The target is acyl carrier protein from Corynebacterium.

Target sequence: MSNDFSAQLQARFQGAQPRNDSPEPSDVYGKLTQLISKVTGITEGLERDARFEDLGVASLDFIELTVRAEDEFKVRLEEETMAEISTIGELVNYVEEHQ

Starting nanobody, numbered sequentially along the chain: EVQLVESGGGLVQAGGSLRLFCAASGFTHNKFSIAWLRQAPGKRREWVADILPEGIAAYADSVKDRFTISRDNAKNTVSLQMNSLKPEDTAIYFCARAGGWAGYFLSPNVSLYKYWGQGTQVTVSS

Modelled complex:
Amino acid sequence: MSNDFSAQLQARFQGAQPRNDSPEPSDVYGKLTQLISKVTGITEGLERDARFEDLGVASLDFIELTVRAEDEFKVRLEEETMAEISTIGELVNYVEEHQ
Amino acid sequence: EVQLVESGGGLVQAGGSLRLFCAASGFTHNKFSIAWLRQAPGKRREWVADILPEGIAAYADSVKDRFTISRDNAKNTVSLQMNSLKPEDTAIYFCARAGGWAGYFLSPNVSLYKYWGQGTQVTVSS
């Protein structure tokens, strides 16, 4: 049974019950922000237009992020590609285009 | 805007020493690696040394043990101490930063560097 997003929306508009669980994200954006949070501890400001430069990510965490993102999404983050990616949304777009 | 400005170049005798400086502005400098690259006459640019914000550094084999890269994050500067200079070290020296996500890594791949200073000439005479 897939996660019923429509039921969650209706519950919120009507002040209703919590969801029955906290589902794993199903889209690249959700999966990627979850991964960033796991590696870095950052939980706020992960909007699509957020620049990595502004998030306070330590440079060594980018090594781990690269390895984990390649493994989870089955993509290669070649150096030339990484030179063109400055925001979360740009990384999401690249992953979506190359899965 | 990202700006990188080199200084400290000049004429020096073989066996001598020289210190180059790179002043960085227009970005969160303490988050990015900064590299030194050089271009000898008639040659392509080559990576010389690179340094992470935390101070971990890497060097081309041709300069290892003679050159030392360092940074002062409070002053937004990166420097290159060059000892035991040889005539083959004669080049224009650039400080540079890679683009985007690549700017968080040490990389000898010259094609990644998007932001460059104007360069400073180092000439080593015999």

All structures and binding effects here come from computation, not measurement.

## Step 1

True or false: F32Y+S111Y strengthens predicted binding to the target.

Result: False; predicted binding gets weaker, and the starting design remains the incumbent. Binder F32, in CDR1, rests against target E53, while S111, in CDR3, grazes target E80. The variant cannot be placed reliably, so contacts do not show which tyrosine is responsible.

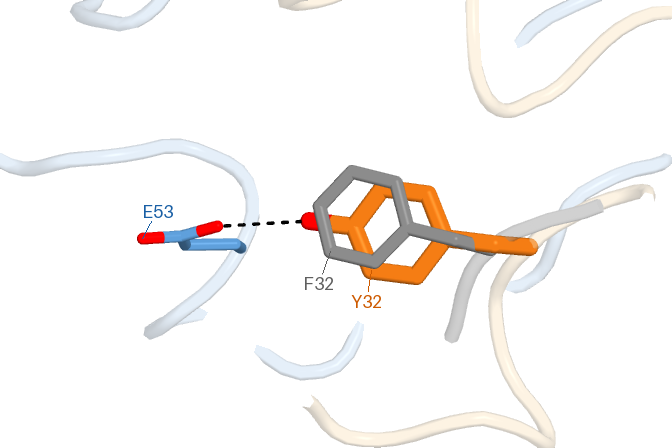
F32Y beside target E53, with the old side chain gray, the new one orange and the target blue. These views use one predicted model apiece and draw its polar contacts as dashes; only those that persist from model to model count as bonds in the text.

## Step 2

Is T28Y+A102R likely to hurt the modelled interaction?

Result: Yes, it likely hurts it. Binder T28, in CDR1, only brushes target E53, but A102, in CDR3, nestles against target M82 and A83 and shares a backbone hydrogen bond with M82. Arginine may be too bulky there, though the variant's position is uncertain.

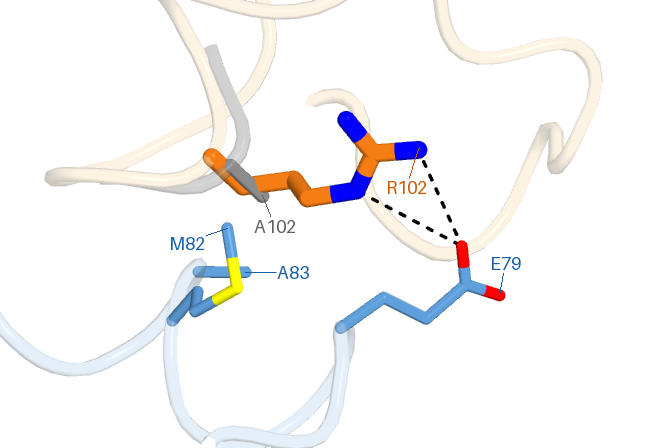
A102R with target E79, M82 and A83.

## Step 3

Before G99S+W101Q goes on the order sheet, is it predicted to hurt binding?

Result: Yes, predicted binding suffers. In CDR3, G99 skims target M82 and A83, while W101 fills a hydrophobic pocket of target F52, F62, L65, M82, I85 and L91. Polar glutamine probably suits that pocket poorly, but no dependable structure confirms this, and the serine may contribute.

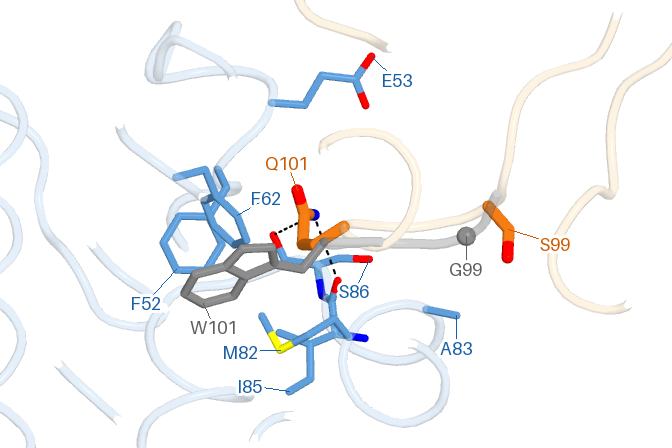
G99S+W101Q among target F52, F62, M82, A83 and I85.

## Step 4

What does S107E+N109I do to the binder's predicted affinity?

Result: It lowers it sharply. In the incumbent's CDR3, S107 hydrogen-bonds to target E79, and N109 to target E79 and E80. The new arrangement is unclear, but glutamate plausibly repels this acidic patch, and isoleucine's side chain cannot hydrogen-bond.

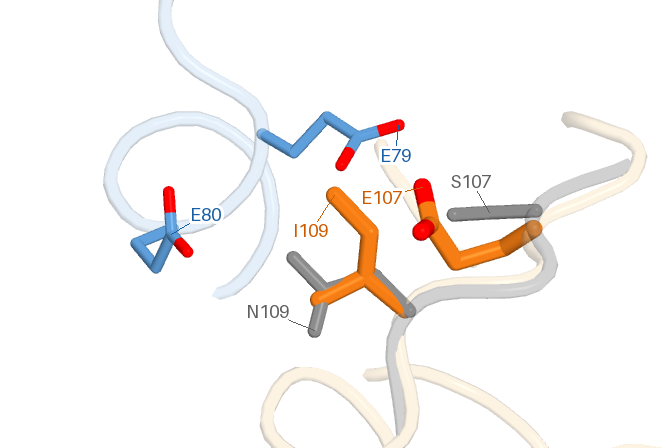
S107E+N109I laid onto the incumbent's pose, near target E79 and E80.

## Step 5

True or false: E54Y+G100S strengthens computed binding.

Result: False; computed binding gets much weaker. Binder E54, in CDR2, hydrogen-bonds to target S59, and G100, in CDR3, bonds backbone to backbone with target A83. Either change could disturb these links, but the variant has no trustworthy placement to check.

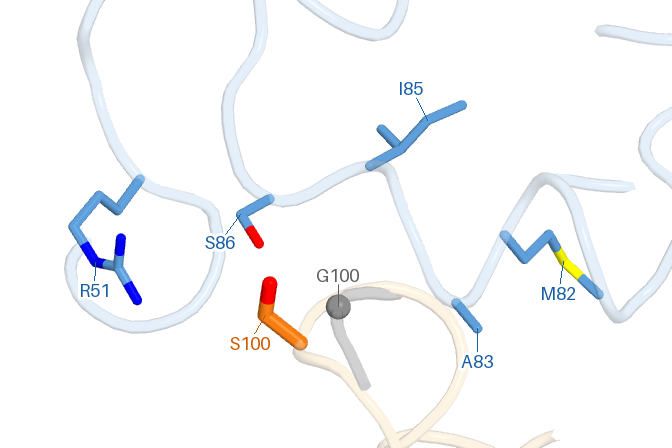
G100S laid onto the incumbent's pose, near target M82, A83, I85 and S86.

## Step 6

Could you say whether W101F is likely to hurt the modelled interaction?

Result: Yes, it likely does. Phenylalanine keeps the backbone hydrogen bonds to target M82 and I85 but loses side-chain contact with target L65 and I85. Binder L112 gains contact with target A83. The phenyl ring may match the pocket's shape less well than tryptophan does.

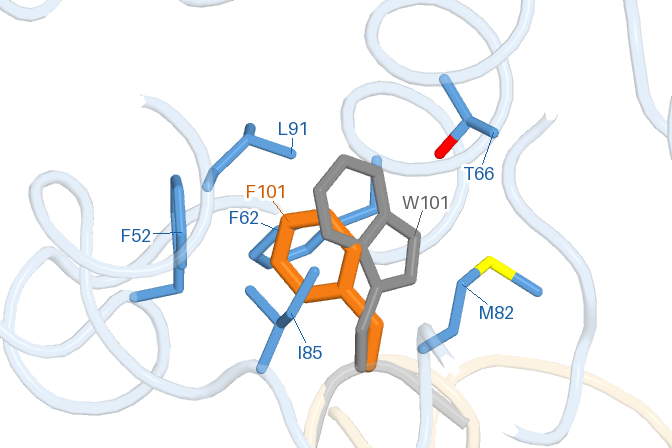
W101F among target F52, F62, M82 and I85, with the old binder laid onto the new pose.

## Step 7

Before N109Q+S111T is ordered, should we expect it to hurt binding?

Result: Yes, predicted binding suffers badly. Binder N109 hydrogen-bonds to target E79 and E80, and S111 lightly touches the latter. Both changes are conservative, yet the variant finds no reliable placement. Glutamine's extra length may misalign the amide, although threonine could also be at fault.

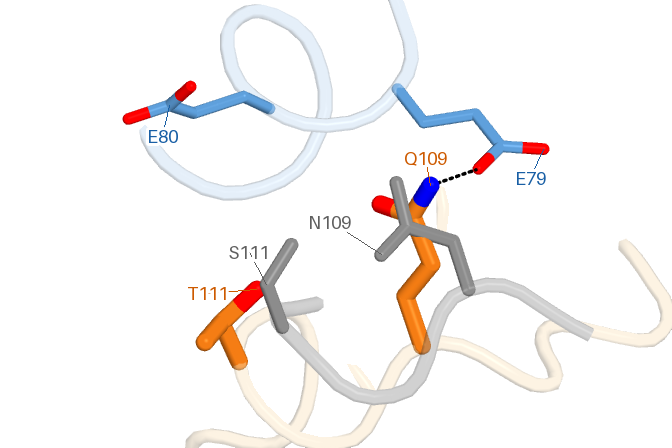
N109Q+S111T beside target E79 and E80.

## Step 8

What does P53Y do to predicted affinity?

Result: It raises it greatly, and this variant becomes the incumbent. In CDR2, proline lay against target S59, whereas tyrosine only grazes target A58 and S59. Binder H29 gains contact with target D54 and G56, including a hydrogen bond to the D54 backbone. Binder F32, E54 and W101 lose their respective links to target E53, S59 and F52. Tyrosine's own contacts do not explain the gain; removing proline may let the loops settle differently.

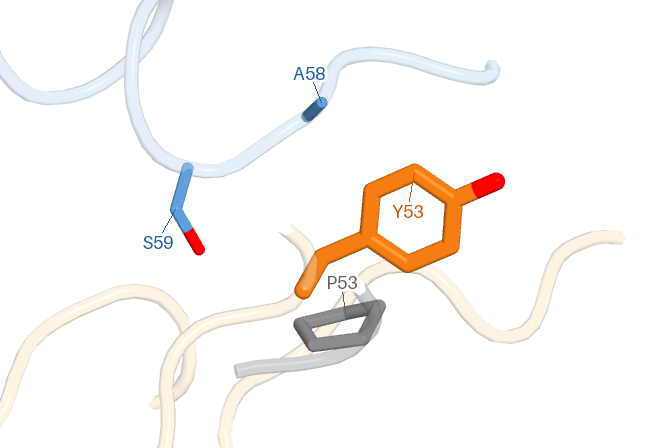
P53Y beside target A58 and S59.

## Step 9

True or false: Y53S+W101L strengthens predicted binding.

Result: True, predicted binding improves, and both changes carry forward. Serine merely brushes target S59, suggesting that the tyrosine ring is dispensable. Leucine gives up target L65, L77 and L91 but gains side-chain contact with target F52 and I85, keeping its backbone bonds. Binder K31, G100 and Y104 gain hydrogen bonds to target S59, A83 and F52 respectively, though K31 loses its bond to target G56. The loops may now seat better, but neither change can be credited alone.

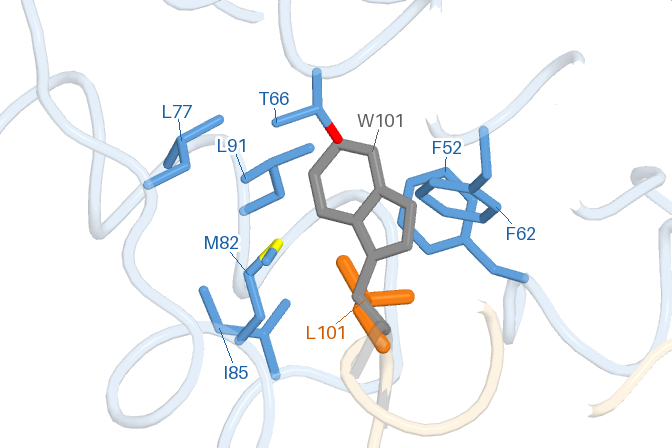
W101L among target F52, F62, L77, M82, I85 and L91.

## Step 10

Would L101V+L112I be likely to hurt the modelled interaction?

Result: No, it should actually help, and the variant becomes the incumbent. Valine retains leucine's pocket contacts and backbone bonds. In CDR3, I112 touches target A83 as well as E79 and E80. Binder A102 gains contact with target M82, and Y104 with target F52 and V57. Together, the two beta-branched residues may fit the loop more snugly to the target.

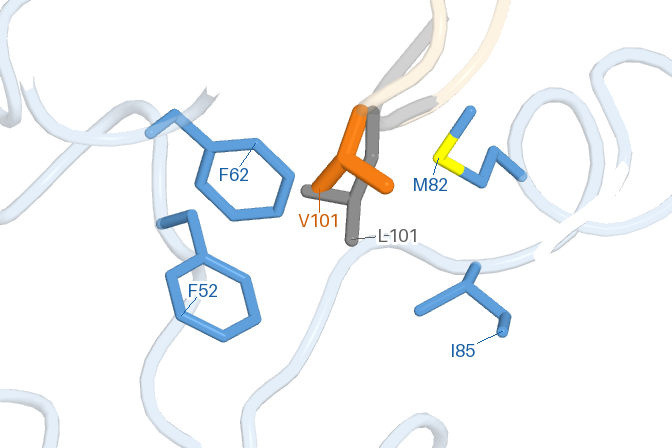
L101V among target F52, F62, M82 and I85.

## Step 11

Before G100Q joins the order sheet, does it hurt computed binding?

Result: Yes, computed binding suffers. Glutamine lies along target A83, E84, I85 and S86, but glycine's backbone hydrogen bond to A83 disappears. Binder K31 also loses target V57 and A58, and Y104 no longer leans on target F52. The added surface apparently cannot repay the disturbed fit.

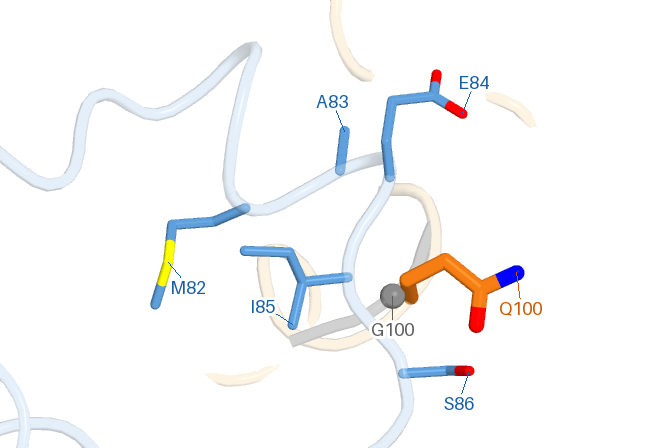
G100Q beside target A83, E84, I85 and S86.

## Step 12

What does K31N+V101F do to modelled affinity?

Result: It lowers it substantially. In CDR1, asparagine trades lysine's packing against target V57 and A58 for a hydrogen bond to the V57 backbone. Phenylalanine reaches target L91, but binder Y104 loses its hold on target F52, and F32 parts from target E53. The ring may displace its neighbours, though the effects cannot be separated.

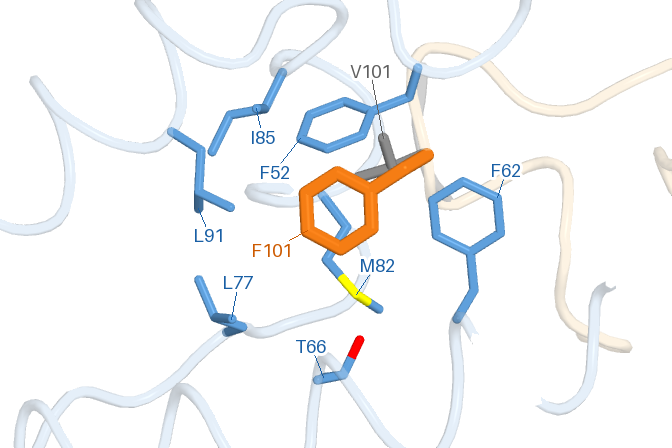
V101F among target F52, F62, M82, I85 and L91.

## Step 13

True or false: R97N+S107R strengthens predicted binding.

Result: False; predicted binding gets far weaker. In CDR3, asparagine forfeits R97's salt bridge with target E53. R107 hardly reaches target E79, to which serine hydrogen-bonded, so opposite charge alone seems insufficient. Binder G100 and V101 also lose backbone bonds to target A83 and M82 respectively.

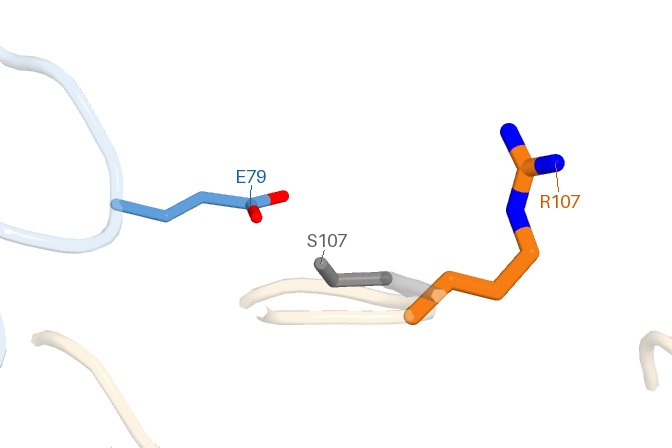
S107R beside target E79.

## Step 14

Can you tell whether V101I+Y104N is likely to hurt the computed interaction?

Result: Yes, it likely hurts it severely. Isoleucine keeps valine's contacts. In CDR3, Y104 lay against target F52, V57, S59 and F62, with hydrogen bonds to F52 and S59; asparagine retains only the F62 contact. Losing tyrosine is the likelier cause, although it is not isolated.

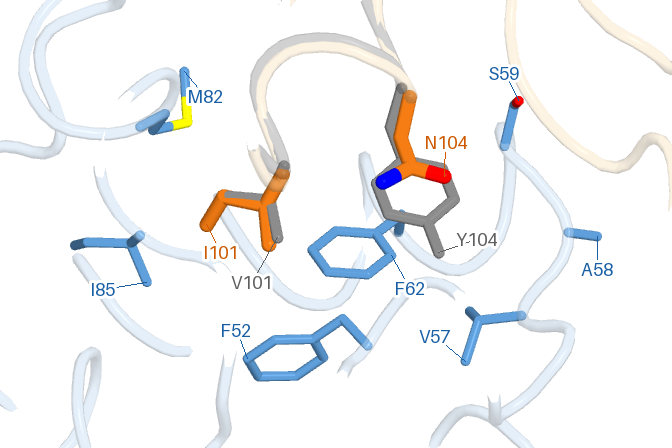
V101I+Y104N among target F52, V57, S59, F62 and M82.

## Step 15

Before anyone orders Y104E+S107R, is it expected to hurt binding?

Result: Yes, predicted binding suffers greatly. The changes remove binder Y104's ring from target F52, V57 and F62, and replace the serine that bonds to target E79. No reliable structure emerges, but a charged glutamate probably suits the ring's largely nonpolar site poorly.

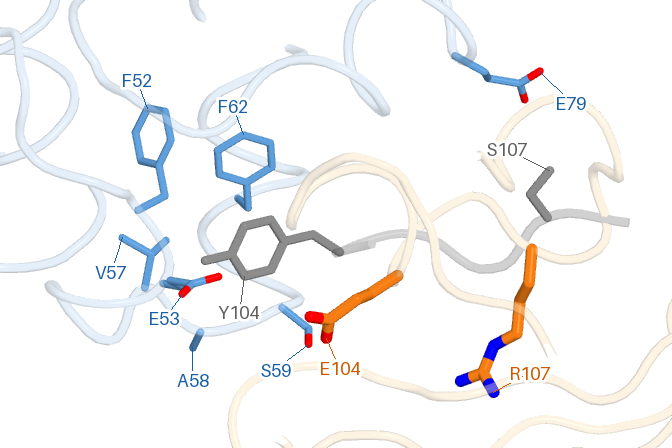
Y104E+S107R with target F52, V57, S59, F62 and E79.

## Step 16

What does G99L do to computed affinity?

Result: It lowers it. Leucine presses against target A83, which glycine only skimmed, but neighbouring binder G100 loses its backbone hydrogen bond to that residue. As with G100Q, adding a side chain seems to disrupt the loop's backbone fit.

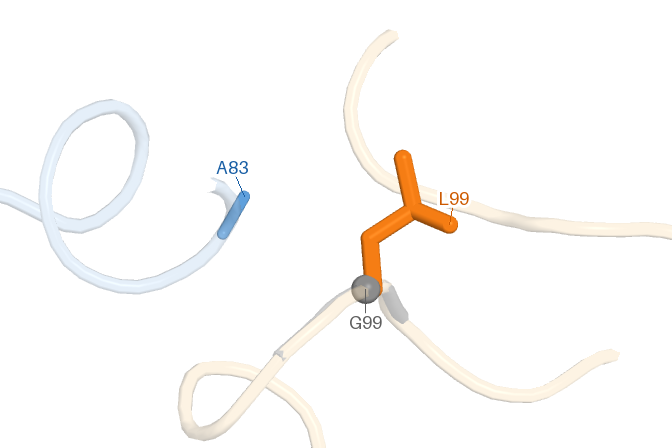
G99L beside target A83.

## Step 17

True or false: V101F+S111D strengthens modelled binding.

Result: False; modelled binding gets much weaker. Phenylalanine exchanges side-chain contact with target I85 for L65, and binder Y104 loses target V57. Aspartate loses serine's faint contact with target E80. Pocket crowding and repulsion between acids are both plausible causes.

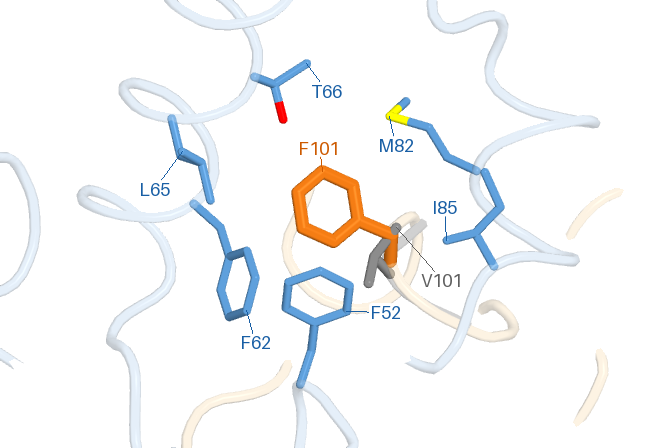
V101F among target F52, F62, L65, M82 and I85.

## What the predictions favor

The best design comes from step 10. It differs from the start by P53S+W101V+L112I and is predicted to bind far better, with a confidently modelled interface.

Final sequence: EVQLVESGGGLVQAGGSLRLFCAASGFTHNKFSIAWLRQAPGKRREWVADILSEGIAAYADSVKDRFTISRDNAKNTVSLQMNSLKPEDTAIYFCARAGGVAGYFLSPNVSIYKYWGQGTQVTVSS

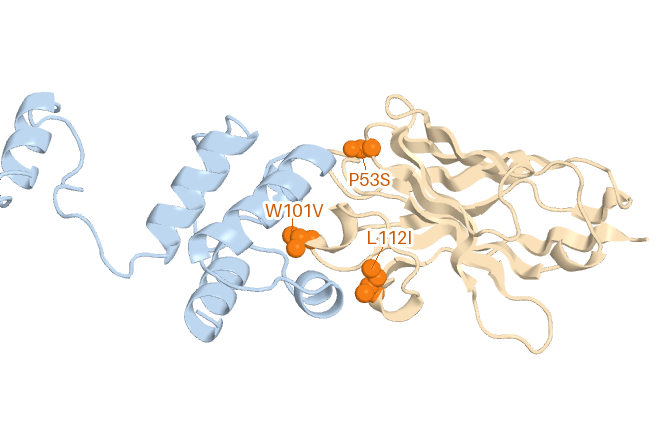
The final complex, with the target pale blue, the binder pale orange and the side chains that differ from the start as orange spheres.

The predictions favor a CDR3 whose backbone, at binder positions 100 to 102, hydrogen-bonds to target M82, A83 and I85. Glycine is preferred at 99 and 100, and small alanine appears to suit 102. Position 101 needs a hydrophobic side chain for the pocket of target F52, F62, M82 and I85: compact valine suffices, while every variant with phenylalanine there fares worse than its incumbent. Binder Y104 and F105 supply aromatic packing around target F62.

Around this core, the models favor binder R97 and K114 pairing with target E53 and E84, short polar S107 and N109 bonding to the target's acidic E79 and E80 patch, and aliphatic I112 beside it. Binder K31 and E54 hold the region around target S59, where serine or tyrosine is preferred to proline at binder position 53.

The predictions argue against bulk at the two glycines, polar replacements at 101 or 104, and acidic or longer side chains in place of S107, N109 and S111, though much of this evidence comes from paired changes.